# Side-chain replacements in a minibinder against a Bacillales Nudix hydrolase

The target is a Nudix hydrolase family protein from Bacillales.

Target sequence: MEFWQGASAVCVNDQRQLLMVKQGTPEEVKTWALPGGGKNKDETIEECCVREVWEETGYIARAIRELHVKHTQIEPFRVQVHYILIEIVGGNINIQDPDDLLSEWNG

Starting binder sequence: GKEIEVKFVPLKEILRAAKEYIKENSEDEDIFKLAEKALKMLEEIEEEEEEEEEEEEEEEELIIAIVIILAYFEFR

The predicted pose of the binder on its target:
Amino acid sequence: MEFWQGASAVCVNDQRQLLMVKQGTPEEVKTWALPGGGKNKDETIEECCVREVWEETGYIARAIRELHVKHTQIEPFRVQVHYILIEIVGGNINIQDPDDLLSEWNG
Amino acid sequence: GKEIEVKFVPLKEILRAAKEYIKENSEDEDIFKLAEKALKMLEEIEEEEEEEEEEEEEEEELIIAIVIILAYFEFR
């Protein structure tokens, strides 16, 4: 059985609002979820969480502590998701899209 | 490209929506009771702030409850 490990970010502001993202291509059903994704080999789970927040929201975050870990299986994977409390320390100028910004320069 | 919408969503709205969805679509009584408890905790926390008092432990317990509820739906 293969192993998949990822992080989801938990950020609650002073107004008791939770940071969420709604994602999907036009062909997929879009869902609201916590920012997050799979861990790369060369990063920690906290680094993964911060990176995914930046990629998906444009916010620069600092990881505070782990709140919860979910263990499940979706064949062929054993799945482990870490829920990491974060705080926003900057950013949100835009969601980064390097292909849009750099496509003309590469051609 | 991928379309991404970013939003800060009130916890009260999340919990109300989760409670309604669980009521209509789930036989898991424990997760429903957790959603009800979380809503009560949030209401109590809001009342304490009006009375000039807050406890960090109550807020942490609420946040953990919300994470458990959201995790219940993830990878279903």

All structures and binding outcomes here are computer predictions, not measurements.

## Step 1: A71S

Binder A71, in helix 3, rests against target Y83 and hydrogen-bonds through its backbone to target K70. With serine, the ranking is essentially unchanged, and the starting design remains the incumbent. Serine keeps both contacts and adds packing against K70, so a small polar residue appears tolerated.

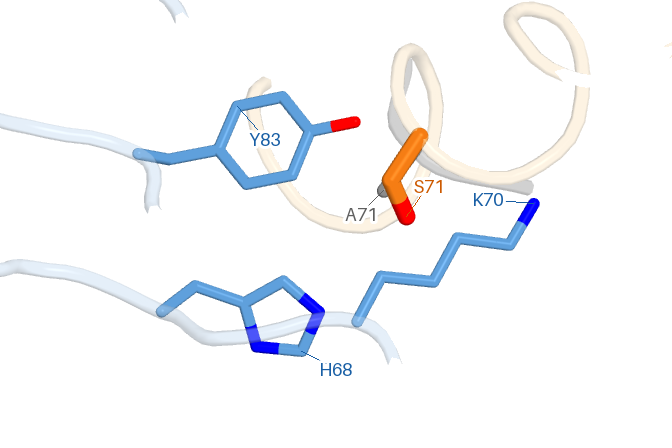
A71S beside target H68, K70 and Y83, with the old side chain gray, the new one orange and target residues blue. In every panel, a dashed line is a polar contact in that particular model; the text counts only contacts that most of the models share.

## Step 2: L11V+E49R+E60P

Binder L11, in helix 1, meets target R16 through packing and a backbone hydrogen bond, while loop E49 and helix 3's E60 form salt bridges with target R16 and R65, respectively. The variant ranks lower and is dropped. Valine retains the backbone bond, but both bridges disappear. Lost charge pairing or a proline within a helix could be responsible.

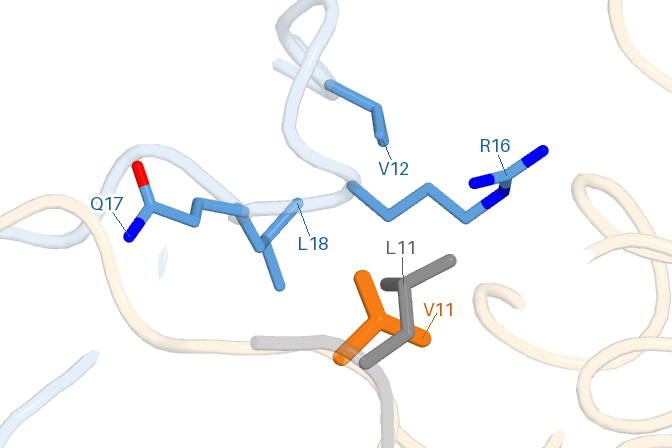
L11V among target V12, R16, Q17 and L18.

## Step 3: P10Q+I45Q

Binder P10, in strand 1, lies against target Q17, and I45, in helix 2, grazes target R16. The calculation disfavors the pair. Q10 gains a hydrogen bond to the backbone of target Q15, but binder E5 loses target W32 and binder E49 loses its salt bridge. Proline's rigidity may help position the strand.

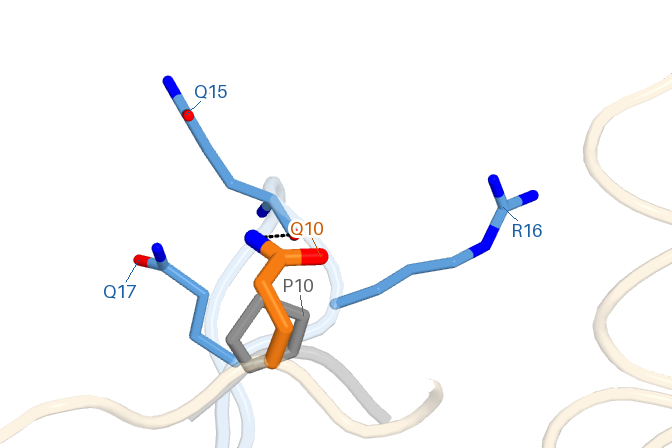
P10Q near target Q15, R16 and Q17.

## Step 4: V6T+V67F+E74M

In the binder, strand residue V6 touches target T57, helix 3's V67 touches target V10, H68 and Y83, and loop E74 hydrogen-bonds to target K70 and Y83. Predicted affinity is far lower. M74 makes neither hydrogen bond, F67 loses V10, and binder I63 and I64 lose their packing, suggesting that the bulky ring unsettles helix 3.

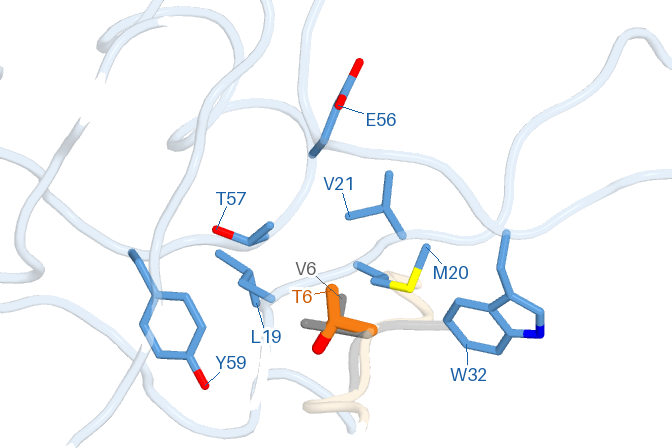
V6T with target V21, T57 and their neighbors.

## Step 5: V9M+I45L

Binder V9, on the strand, pairs its backbone with target L18 and contacts target M20; I45 skims target R16. This design ranks higher and becomes the incumbent. Methionine additionally reaches target W32, while L45 stays peripheral and binder E55 replaces E49 in bridging to R16. Extra nonpolar packing is a plausible cause, though neither replacement is tested alone.

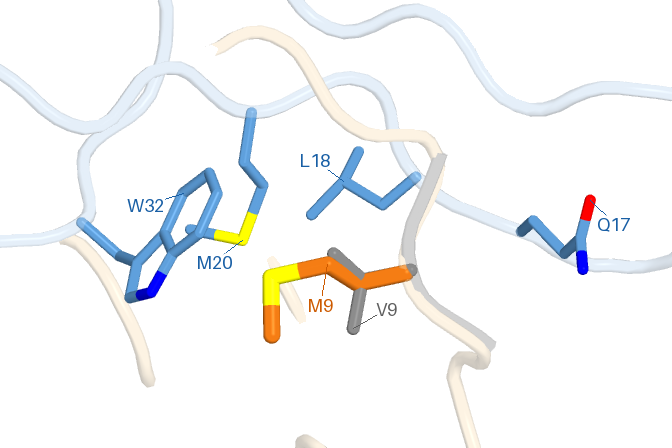
V9M beside target L18, M20 and W32.

## Step 6: G1I+M9Y

The binder's terminal G1 brushes target T25 and P26, and M9 spans target M20 and W32. The variant comes out behind in the prediction. I1 makes little contact and Y9 loses W32, perhaps because a rigid ring cannot follow methionine's flexible path.

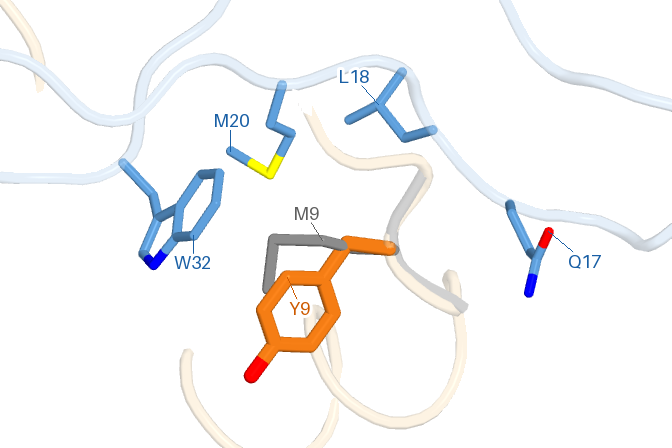
M9Y beside target L18, M20 and W32.

## Step 7: L11E

Binder L11 now lies against target R16 and L18. Glutamate ranks far lower, and the binder can no longer be placed reliably. With no contacts to interpret, one can only infer that burying a charge beside L18 is costly, despite the nearby arginine.

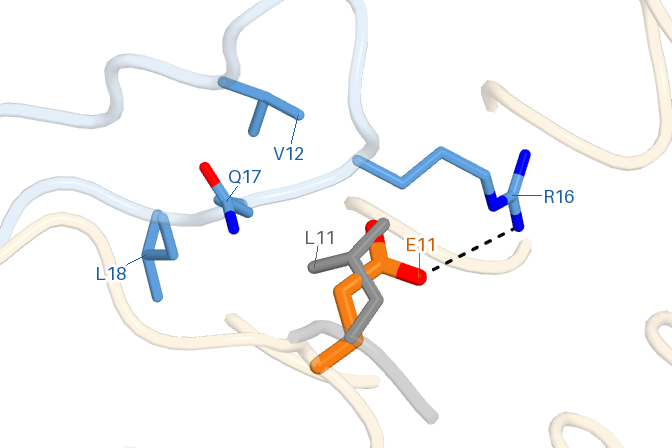
The L11E site with target V12, R16, Q17 and L18.

## Step 8: E3M

Binder E3, early in the strand, has only glancing contact with target K22, Q23, G24 and K30. Methionine leaves predicted affinity about level and is not retained. It finds no lasting partner, consistent with an exposed position.

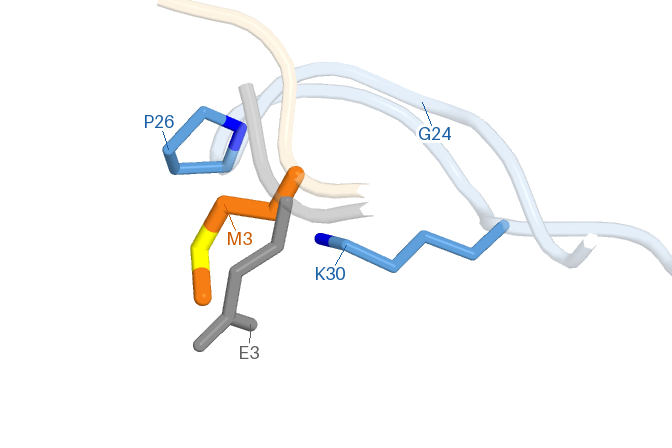
E3M near target G24, P26 and K30.

## Step 9: L45R+E59D+E74K

Binder L45 and helix 3's E59 sit at the fringe of target R16, while E74 hydrogen-bonds to target K70 and Y83. The calculation strongly disfavors this set. Both hydrogen bonds vanish, as does binder E55's salt bridge. The added positive charges may also be repelled by R16 and K70.

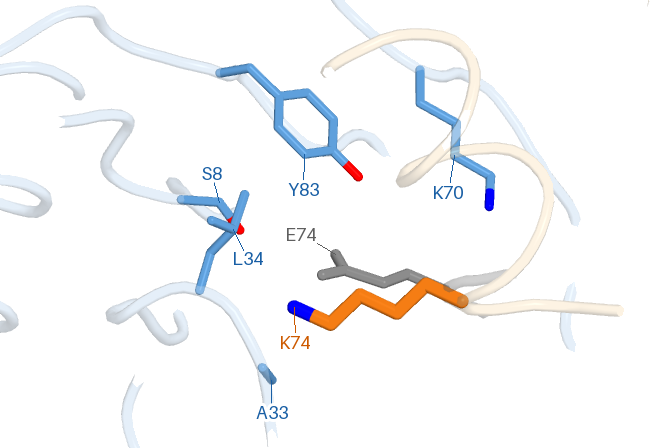
E74K with target A33, L34, K70 and Y83.

## Step 10: E5R+V6A+L45F

On the binder strand, E5 pairs its backbone with target K22 and touches target W32, and V6 meets target T57; helix 2's L45 grazes target R16. The combination ranks lower. Although F45 now leans on R16, R5 loses W32, and alanine probably offers T57 less surface.

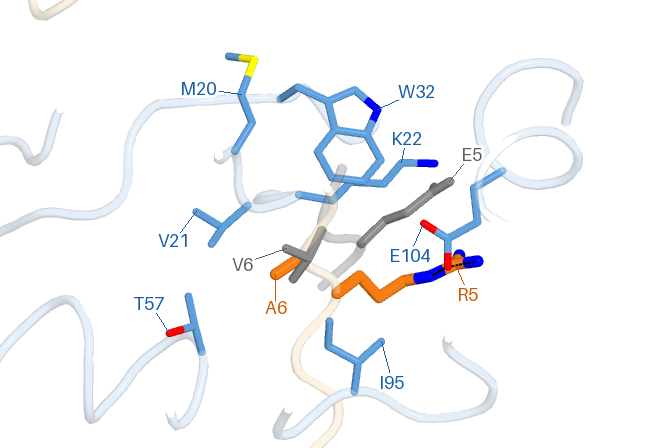
E5R and V6A near target K22, W32 and T57.

## Step 11: L11V+E60Q

Binder L11 contacts target R16 and L18, and E60 pairs with target R65. Predicted affinity is lower. Valine exchanges L18 for target Q17, and neutral glutamine gives up the salt bridge. Either loss could matter, since these positions change together, as in step 2.

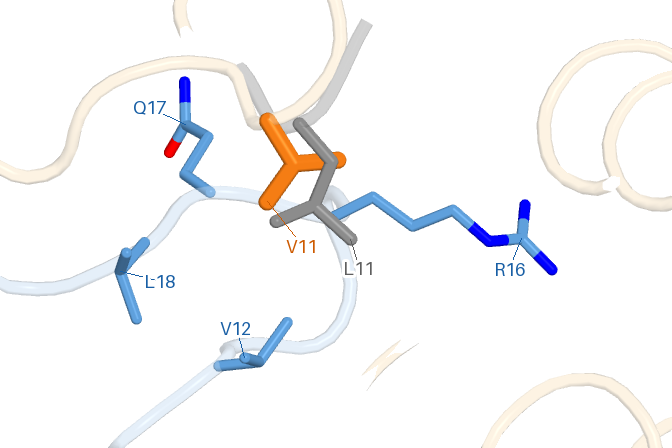
L11V among target V12, R16, Q17 and L18.

## Step 12: E3Q

Binder E3 lies loosely near target K22 through G24 and K30. Glutamine ranks about equally, so the incumbent stands. Like methionine, it makes no stable contact, suggesting that the charge here contributes little.

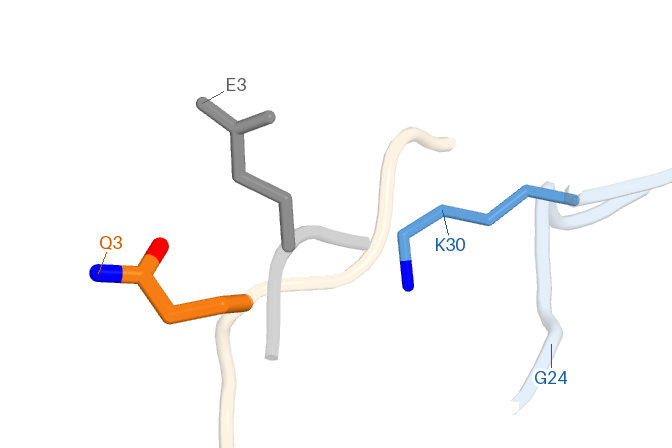
E3Q near target G24 and K30.

## Step 13: L11F

Binder L11, nestled against target R16 and L18, becomes phenylalanine. The calculation favors this replacement, which joins the incumbent. The ring keeps those contacts and the backbone bond to R16 while adding target V12 and Q17. A larger nonpolar group seems to fill a site that valine underfills and glutamate suits poorly.

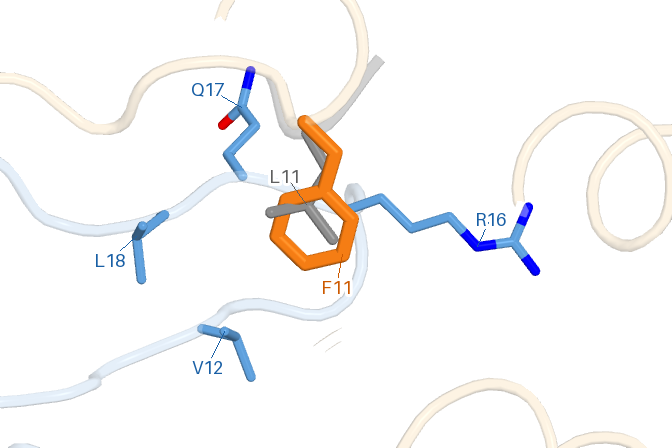
L11F among target V12, R16, Q17 and L18.

## Step 14: G1N+K2Y+V67T

Binder G1 and K2 have no persistent partners in the incumbent, while V67 touches target V10, H68 and Y83. The variant comes out ahead in the prediction, and all three replacements are kept. Y2 hydrogen-bonds to target Q23 and lies against Q23 and G24, while binder E3 gains a backbone bond to G24. N1 stays marginal and T67 loses H68, so the extended strand pairing is the likelier cause, though it is not isolated.

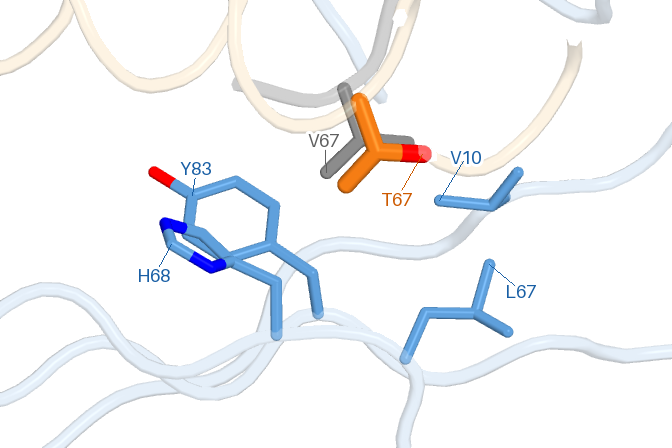
V67T with target V10, L67, H68 and Y83.

## Step 15: E3V+E13T

Binder E3 now bonds to target G24 and touches target P26; E13, in helix 1, has no regular target partner. Predicted affinity is much the same, and the incumbent stays. V3 moves to target V21, Q23 and E56, while binder Y2 trades its Q23 bond for a backbone bond to G24, changes that may offset each other. T13 remains unengaged.

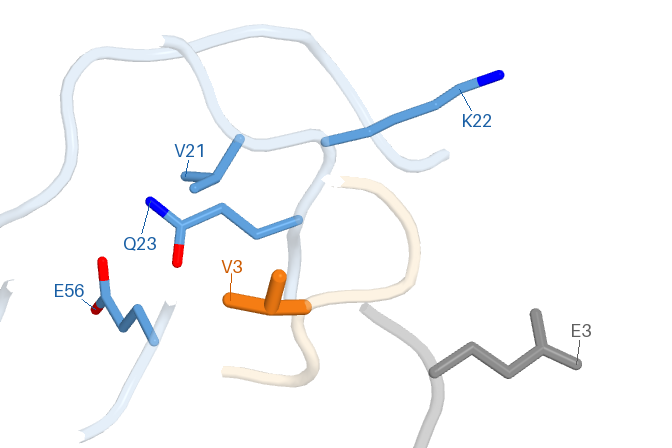
E3V near target V21, Q23 and E56, with the old binder overlaid on the new pose.

## Step 16: E3V+A71S

Binder E3 engages target G24 and P26, and A71 engages target K70 and Y83. The pair ranks level with the incumbent and is not adopted. The N-terminus rearranges much as in step 15, and S71 adds a hydrogen bond to target H68. The contacts do not explain why this brings no gain.

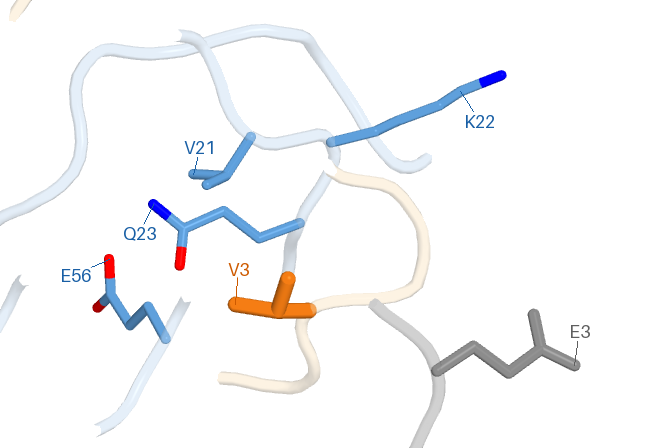
E3V beside target V21, K22, Q23 and E56, with the old binder superimposed on the new pose.

## What the predictions favor

The best design, from step 14, carries G1N+K2Y+V9M+L11F+I45L+V67T and ranks far higher than the start, with a confidently predicted interface.

Final sequence: NYEIEVKFMPFKEILRAAKEYIKENSEDEDIFKLAEKALKMLEELEEEEEEEEEEEEEEEELIIAITIILAYFEFR

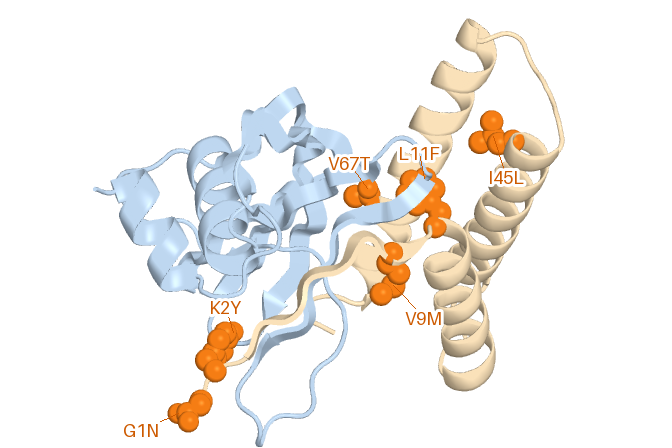
The final complex, with the target pale blue, the binder pale orange and side chains that differ from the start as orange spheres.

The predictions favor a binder strand whose positions 3, 5, 7 and 9 pair with the backbone of target G24, K22, M20 and L18. A large nonpolar residue at binder position 11 is the best-supported preference, with phenylalanine leading those tried. Flexible methionine at 9 and tyrosine at 2 also appear useful, although each arrives with other replacements. Binder F8, I14, I63, I68, L70 and F75 supply further hydrophobic contact but are never varied.

Elsewhere, favored binders keep glutamate at 60 and 74, facing target R65 and K70/Y83, along with acidic residues near target R16 and compact side chains at 67 and 71. Position 3 tolerates several chemistries. The clearest thing to avoid is glutamate at 11. Combined replacements also argue against valine at 11, aromatic rings at 9 or 67, loss of binder P10 or V6, and positive charges facing the target's basic residues.